Fitting a nanobody to a charged surface of an ArsR-type protein

A protein surface that mixes acidic, basic and aromatic side chains poses an awkward chemical problem. A binder must cover the nonpolar parts while offering partners to the neighbouring charges, which lose their water as the interface closes. The site studied here, on an HTH arsR-type domain-containing protein from Methanobacterium, was of this kind, and the binder was a nanobody. All structures and outcomes below were computed predictions, and none was measured in a laboratory.

The target sequence was: MLTEFFRNYPRIRVIDLLLSHPYTEYSKKDIAECADIARGTLYEFFDELNKYKLIKPTRKIGNTQLYSIDMDSLAVKALNAFQNILAATGIGEEVEVHGEVEDIDGLFNDIDKIFEDEMGSR

The starting nanobody was: QVQLQESGGGLVQAGGSLRLSCVASGRIDNDYAEVWFRQAPGKERKFVAAIDGDDIVYAESVKGRFTISRDNAKNTVHLQMNSLKPEDTAVYYCHSENAYLNEYYWGKGTQVTVSS

Folding the sequences together gives this model.
């Protein structure tokens, strides 16, 4: 879904995996396997996932750190909303829209609401 | 505030070997992932090798030629680089991280230059 719009880049494959499984905990090995990317490729951008609060560390099993998507972060909420908009538009969820044309202002209002919710939930 | 210091870089002919070391000013142990990156001029930083928990991972371009190891007693990480190629020319950075403790450390880098 996100990979259709943003292309099949490794970081987008990982983000798409995480958004699709919000309650799953992964090792880095699991992320690379499930997203079908090379282990080394994950290390090139993994710190950015944590920096932008797309993931969070959860627990350790033995020497292995596990991670999950950070559902409380503004970045994740915005990505999830955007993905849902793309999905609705792309699969012909247009029955209610065919009588009215949604414009770009409507999309920006939805984005602003996401930011307001994140600021208010702090 | 842990500082990382790389050493062992330099000029070497193709086919030669170098051993990089990264010494931490504080304790690093098995709870930390230890990673080597490299960056050629004008290019993005690229992954080289990691020790992460029980896993040892190499970039495909260095597999079989480079070996990463860790000495927890000395707070040191090594990168043994054999069969060096001109394409290995870059600044090499060591990186130590513990995401659970929100700790991320970078060295200043050491230059490796492989002449043809």
């Amino acid at each position: 879904m996100l990979t259709e719009f943003f292309r099949n880049y490794p970081r987008i494959r990982v983000i798409d995996l995480l958004l699709s499984h919000p309650y799953t905990e992964y090792s880095k090995k699991d992320i690379a396997e499930c997203a079908d990317i090379a282990r080394g490729t994950l290390y090139e951008f993994f710190d950015e996932l944590n920096k932008y609060k797309l993931i969070k560390p959860t627990r350790k099993i033995g020497n292995t750190q596990l991670y999950s998507i950070d559902m409380d972060s503004l970045a994740v909420k915005a990505l999830n909303a955007f993905q849902n908009i793309l999905a609705a538009t792309g699969i012909g969820e247009e029955v209610e829209v065919h009588g009215e044309v949604e414009d770009i202002d409507g999309l920006f209002n939805d984005i602003d609401k996401i930011f307001e919710d994140e600021m208010g939930s702090r | 505030q842990v500082q990382l210091q790389e050493s062992g870089g330099g000029l070497v002919q193709a086919g030669g070997s170098l051993r990089l070391s990264c010494v931490a000013s504080g304790r690093i142990d098995n709870d930390y992932a230890e990673v080597w990156f490299r960056q050629a001029p004008g290019k993005e930083r690229k992954f080289v090798a990691a020790i992460d928990g029980d896993d040892i991972v190499y970039a495909e371009s260095v597999k079989g030629r480079f070996t990463i190891s860790r000495d927890n007693a000395k707070n040191t990480v090594h990168l043994q680089m054999n069969s060096l190629k001109p394409e290995d020319t870059a600044v090499y950075y060591c990186h130590s991280e513990n995401a659970y403790l929100n700790e991320y450390y970078w060295g200043k880098g050491t230059q490796v230059t492989v002449s043809s």

Residues are numbered sequentially along each chain, without an antibody scheme. In the starting model, binder V35, F37, F47, A50 and D52 gathered around target Y43, while CDR3 lay along target D47, N50 and P57. Each variant was made from, and compared with, the best design up to that point, called the parent sequence.

The first variant combined H95R and N102R in CDR3, where H95 had hydrogen-bonded to target D47 and N102 had only grazed target N50. Predicted binding went up, and both swaps were carried forward. R95 formed a salt bridge with target D47 and a hydrogen bond to the Y43 backbone, while R102 hydrogen-bonded to target N50 and lay against K53. The reach of arginine probably helped, although neither swap could be credited alone.

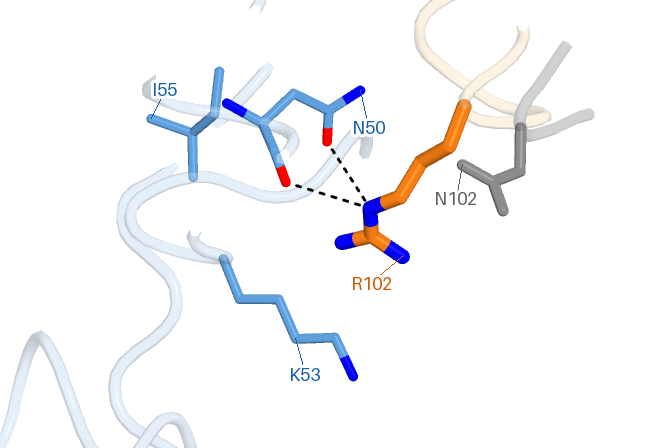
N102R beside target N50, K53 and I55, with the old side chain in gray, the new one in orange and target residues in blue. Each close-up shows one of several predicted models, with close polar atoms joined by dashes; a bond that most other predictions lack is treated as absent in the text.

E97S and Y100Q replaced a glutamate paired with target K28 and a tyrosine resting on target P57. This binder was predicted to bind more strongly and became the parent sequence. S97 hydrogen-bonded to target D47, and Q100 kept the contact with target P57. A small, neutral side chain may have suited the space between the opposite charges of target K28 and D47.

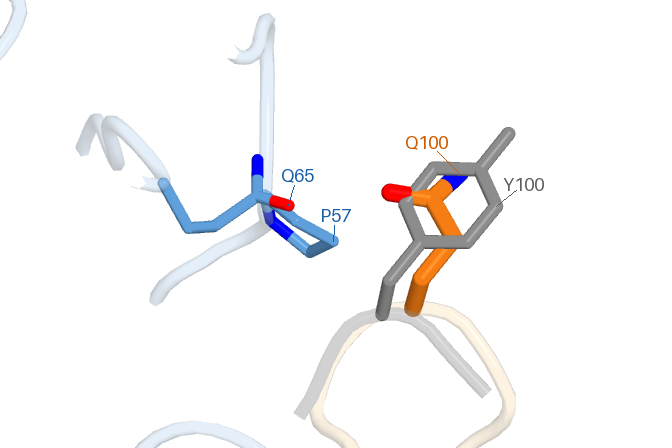
Y100Q with target P57 and Q65.

N30Y, D52I, A99N and Q100F came together. Binder N30 had brushed target K60, and D52 had formed a salt bridge with target K28 and a hydrogen bond with Y43. Binder A99 had met target N50 and Y67, and Q100 had met target P57. The model expected binding to fall sharply, and the variant was discarded. It could not be placed reliably on the target. Removing the partner of target K28 was one plausible cause among several.

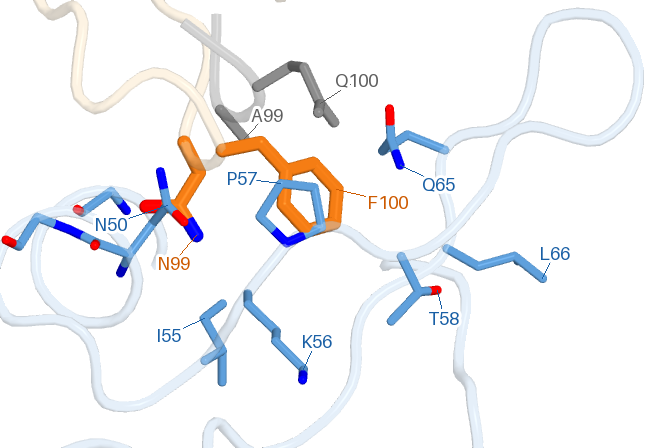
Q100F and A99N laid onto the parent's pose, with target residues including N50, P57 and Q65.

D55Y and R95E changed the binder residues that formed salt bridges with target R39 and D47, respectively. Modelled binding deteriorated greatly, and the parent sequence stood. The binder shifted, neither new residue held a steady contact, and S97 lost its hydrogen bond to target D47. A glutamate facing that aspartate was probably repelled, compounding the loss of the ion pairs.

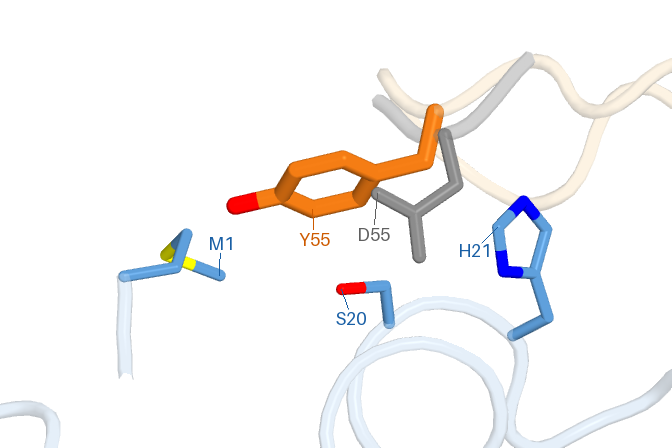
D55Y with target M1, S20 and H21, the old binder laid onto the new pose.

The next variant carried G53N, S97H, A99M and Q100F. Binder G53 had lain just within reach of target N63, while the CDR3 residues had engaged target D47, N50, Y67 and P57. It was predicted to be a much weaker binder and was dropped. Binder N53 hydrogen-bonded to target K60, M99 spread across target F46, P57 and their neighbours, and F100 reached target Q65. However, the hydrogen bonds from positions 97 and 99 disappeared, suggesting that bulk was a poor substitute for a close polar fit.

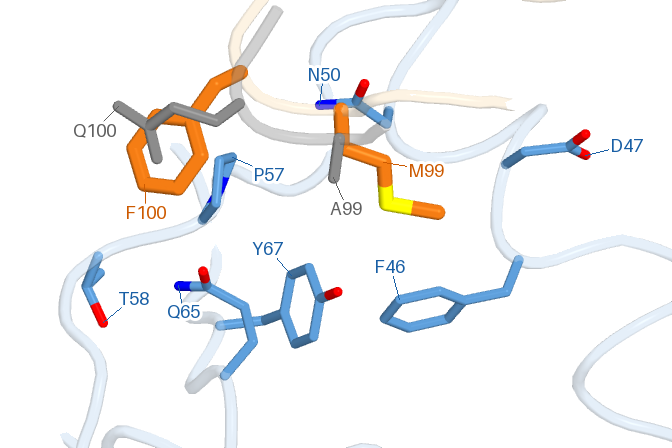
A99M and Q100F among target F46, D47, N50, P57, Q65 and Y67.

D31S and G53A altered a CDR1 aspartate paired with target K60 and the glycine near target N63. Binding was expected to remain about the same, so neither swap was kept. S31 had no steady partner, A53 leaned on target N63, and binder R102 gained contacts with target K51. The lost salt bridge was either worth little or offset by these gains.

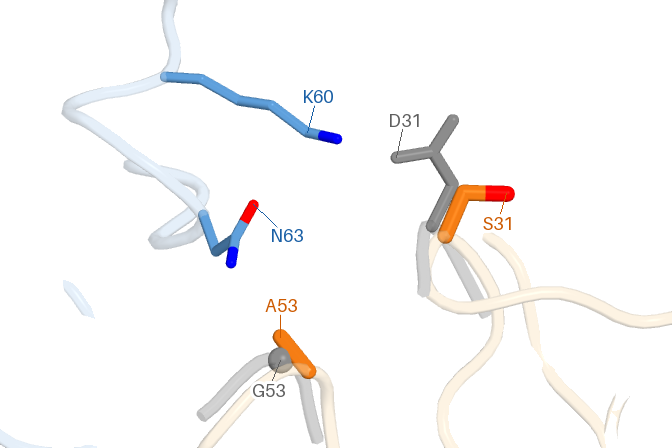
G53A and D31S with target K60 and N63.

S97R and R102M replaced residues hydrogen-bonded to target D47 and the N50 backbone. Predicted binding went down steeply, leaving the parent sequence in place. R97 paired with target D47 but also approached the positive K28, and M102 made only glancing contacts. Binder F37 also came away from target Y43 and E44. Repulsion and crowding at position 97 may have unsettled the interface, though the change at 102 could also have contributed.

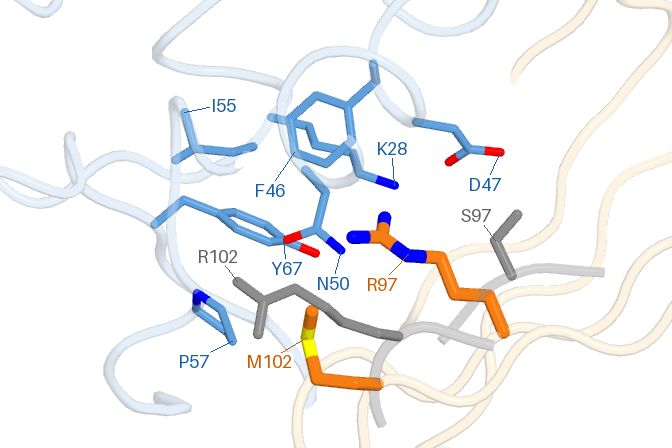
S97R and R102M with target residues including K28, F46, D47 and N50.

D52I and R102N were evaluated next, changing the CDR2 partner of target K28 and Y43 and the CDR3 partner of target N50 and K53. This binder was computed to bind far more weakly and was set aside. No dependable arrangement of the complex emerged. Isoleucine can neither balance a lysine's charge nor accept a tyrosine's hydrogen bond with its side chain, which offered a likely explanation.

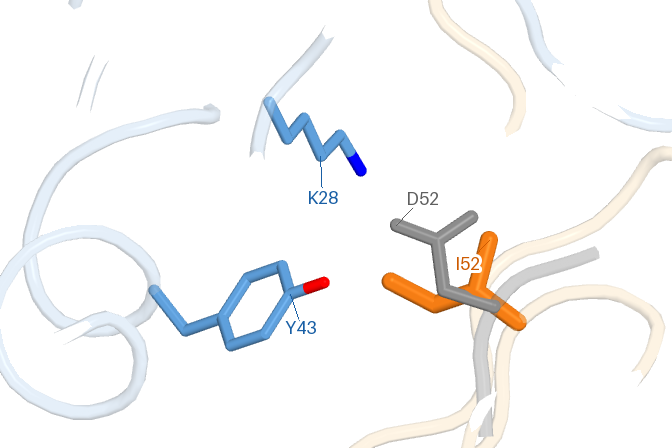
D52I with target K28 and Y43.

D31Y, V35T, D52Y and V57L altered the aspartates paired with target K60 and K28 and the valines lying against target Y43 and R39. The model expected a large fall in binding, and nothing was carried forward. Because the binder's position was uncertain, new contacts could not be read. Losing the target K60 pairing had been tolerated earlier, so the change opposite K28 was the more suspect of the lost charges.

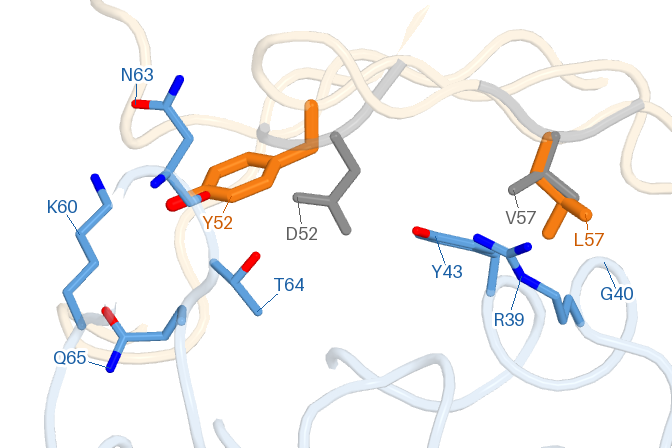
V57L and D52Y laid onto the parent's pose, with target residues including R39, G40 and Y43.

D52M and D54T removed neighbouring CDR2 acids, one bound to target K28 and Y43, the other hydrogen-bonded to target N63. Relative to the parent sequence, which was retained, predicted binding deteriorated severely. The model found no convincing placement. Methionine is flexible, so missing polar chemistry seemed a likelier cause than shape alone.

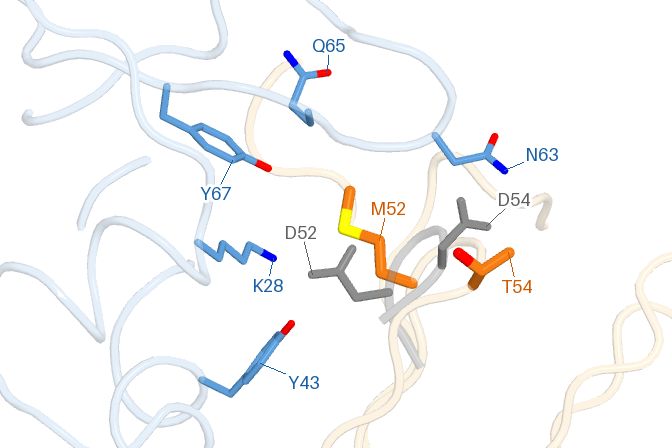
D52M and D54T laid onto the parent's pose near target K28, Y43 and N63.

D55H and Q100E changed the residues that met target R39 and P57. The variant was a weaker binder in the prediction and was not kept. H55 hydrogen-bonded to target T64 instead of pairing with R39, whereas E100 still rested on target P57. The lost salt bridge was the more evident explanation, although the new charge at position 100 could have mattered.

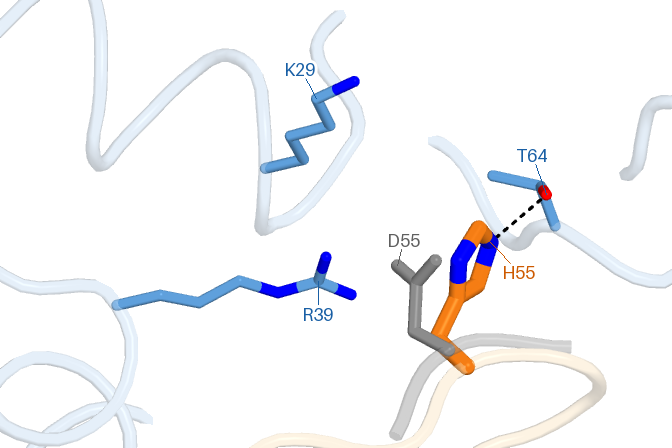
D55H with target K29, R39 and T64.

D31V, D54N, R102Y and Y104F were applied together. The first three positions had contacted target K60, N63, N50 and K53, while Y104 had lain on target D47 and K51 and hydrogen-bonded to N50. Binding was expected to persist essentially unchanged, and the parent sequence stayed. The swapped residues lost their polar bonds, but both new rings lay against the target, binder R95 paired with target E48, and Q100 hydrogen-bonded to target Q65. Gains and losses apparently cancelled.

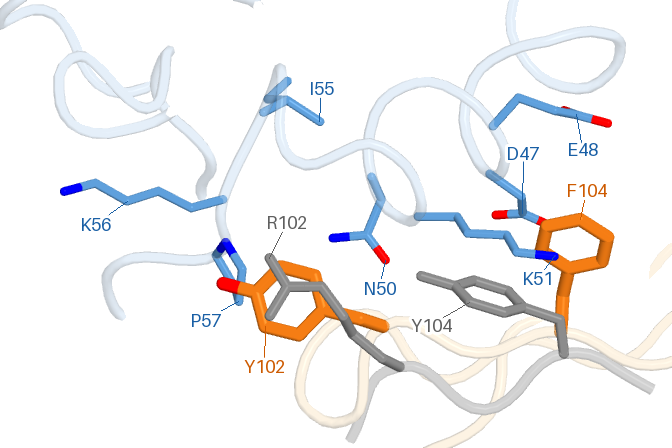
R102Y and Y104F with target residues including D47, E48, N50, K51 and P57.

D52N, V57L, R95K and A99S were conservative swaps at positions facing target K28 and Y43, R39, D47, and N50 and Y67, respectively. Computed binding went far down, and the variant was discarded. L57, K95 and S99 preserved their predecessors' contacts, with L57 also reaching target Y43 and S99 hydrogen-bonding to target Y67. Only N52 lost its hold, scarcely meeting target K28 or Y43. Since asparagine resembles aspartate in size, this pointed to a need for the negative charge.

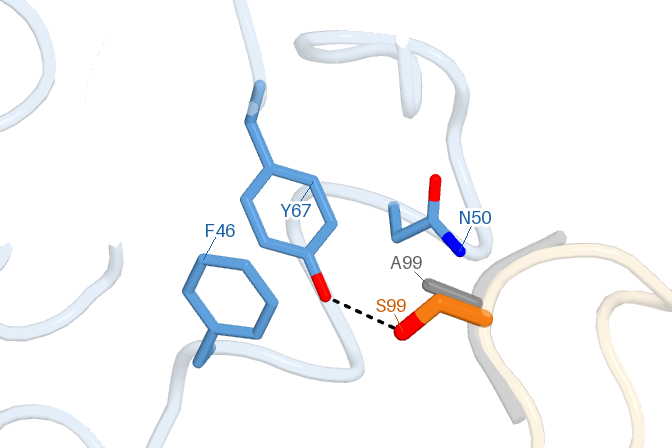
A99S with target F46, N50 and Y67.

D52W and R102K exchanged the aspartate at target K28 and Y43 and the arginine at target N50 and K53. This binder was predicted to bind much more weakly and was dropped. Its position on the target was unresolved. Lysine preserved the charge at 102, making the bulky, neutral tryptophan the likelier cause.

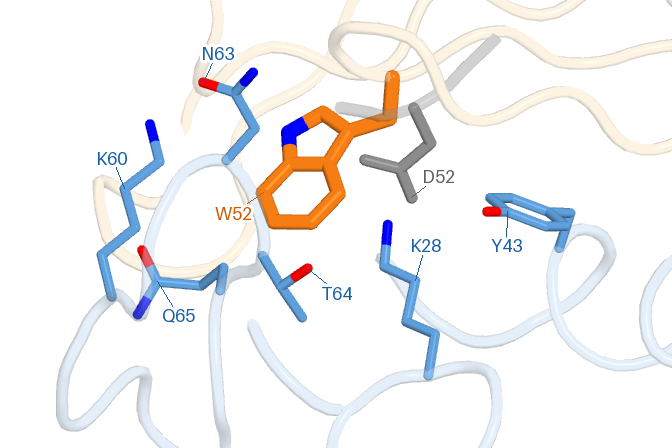
D52W laid onto the parent's pose, with target residues including K28, Y43 and N63.

D52Y and R102E changed the same residues, and thus the same links to target K28, Y43, N50 and K53. The model expected binding to fall heavily, and the parent sequence remained. There was no trustworthy complex to inspect. Besides the loss of the acid at 52, a glutamate at 102 could not have donated arginine's hydrogen bond to the target backbone.

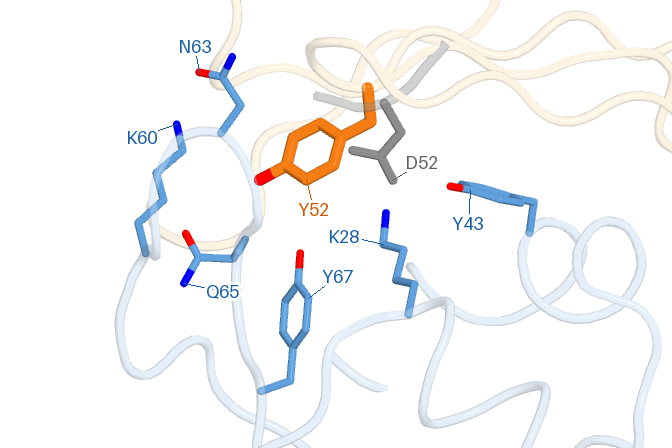
D52Y laid onto the parent's pose, with target residues including K28, Y43 and Y67.

D52R and D54Y replaced the acids that engaged target K28, Y43 and N63. Predicted binding deteriorated drastically, and neither swap was retained. The model settled on no reliable binding mode. In the parent's arrangement, R52 would have brought a positive charge toward target K28, presumably turning attraction into repulsion.

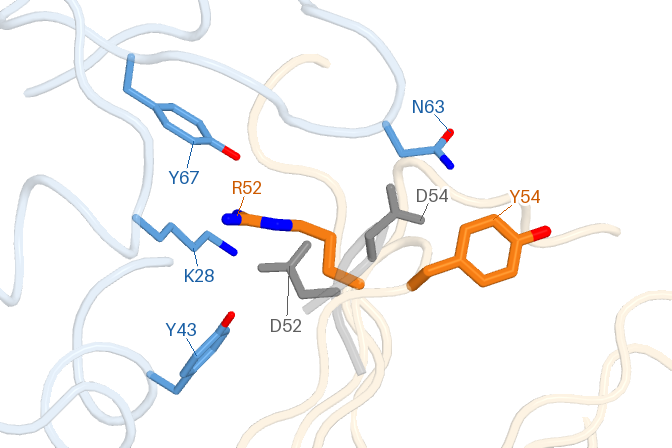
D52R and D54Y laid onto the parent's pose near target K28, Y43, N63 and Y67.

D31S, A33P and E34M in CDR1 were combined with the reversion R95H. Binder D31 and R95 had paired with target K60 and D47, A33 had skimmed target K28, and E34 had no steady partner. The variant was predicted to be a stronger binder and became the parent sequence. H95 hydrogen-bonded to target D47 while S97 ceased to, A99 moved from target Y67 to P57, and R102 settled against target N50. The new CDR1 residues made little or no contact, so the interface did not readily explain the gain. Proline or methionine may have favored a suitable loop shape.

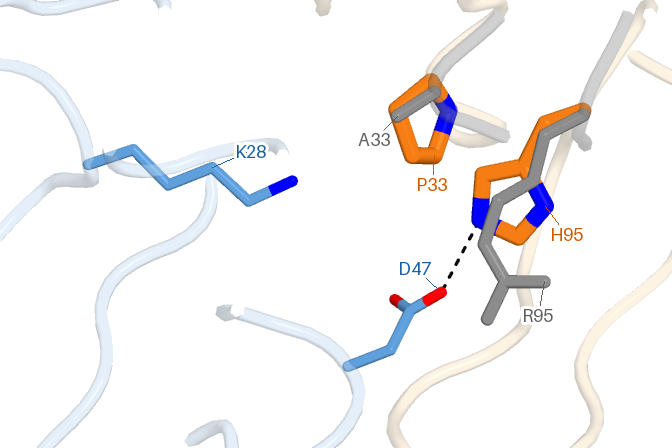
R95H and A33P with target K28 and D47.

G53Q and D55N altered the glycine near target N63 and the aspartate paired with target R39. With these swaps, binding was expected to weaken, and they were not kept. Q53 hydrogen-bonded to the target backbone at N63 and Q65, and N55 still met target R39, but through a neutral hydrogen bond. As with the earlier swaps at 55, giving up the charge appeared costly.

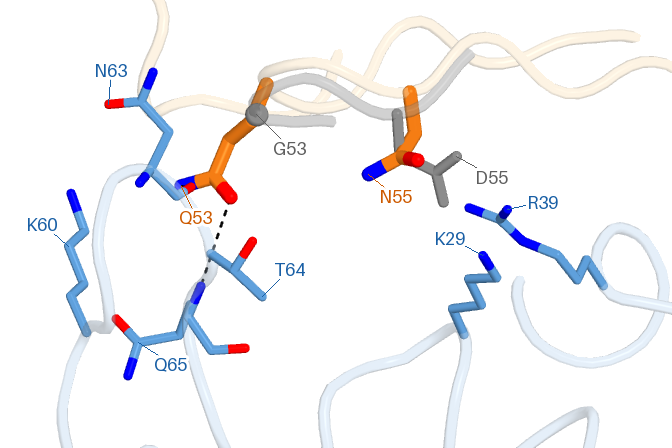
G53Q and D55N with target residues including R39, N63 and Q65.

N30L and D52E changed an asparagine now lightly touching target N63 and the aspartate at target K28 and Y43. Predicted binding was about level, and the parent sequence was retained. E52 kept both the salt bridge and the hydrogen bond, and binder D29 paired with target K60. L30 contacted target N63, which binder D54 released. This was the only replacement at 52 that was tolerated and the only one to keep a carboxylate, implying that charge mattered more than length.

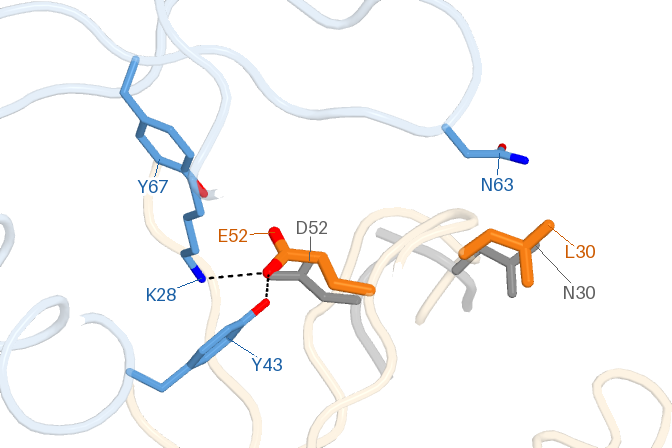
D52E and N30L with target K28, Y43, N63 and Y67.

The best design overall therefore carried D31S, A33P, E34M, E97S, Y100Q and N102R, with H95 restored. It was predicted to bind far better than the starting nanobody, and its interface was modelled with confidence.

Its sequence was: QVQLQESGGGLVQAGGSLRLSCVASGRIDNSYPMVWFRQAPGKERKFVAAIDGDDIVYAESVKGRFTISRDNAKNTVHLQMNSLKPEDTAVYYCHSSNAQLREYYWGKGTQVTVSS

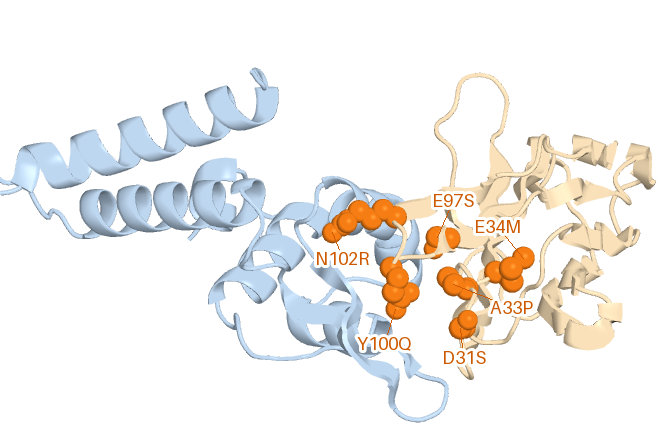
The whole final complex, with the target in pale blue, the binder in pale orange and side chains that differ from the start as orange spheres.

Taken together, the predictions favored a binder with acidic side chains in CDR2: aspartate or glutamate at 52 for target K28 and Y43, and aspartate at 55 for target R39. Every variant that removed either charge fared worse, although each also carried other swaps. Binder V35, F37, F47 and A50 supplied a nonpolar surround for target Y43, which persisted in the best design but was hardly probed.

In CDR3, the predictions favored histidine or arginine at 95 as a hydrogen-bond donor to target D47, small residues at 97 and 99, and glutamine at 100 against target P57. Arginine at 102 and tyrosine at 104 covered the target around N50 and K51, where a tyrosine and phenylalanine pair was also tolerated. The acids at binder positions 31 and 54 appeared dispensable. The changes to avoid, on this computed evidence, were neutral or basic residues at 52, loss of the charge at 55, an acid at 95 opposite target D47, and added bulk at 97 and 99, even where it created new contacts.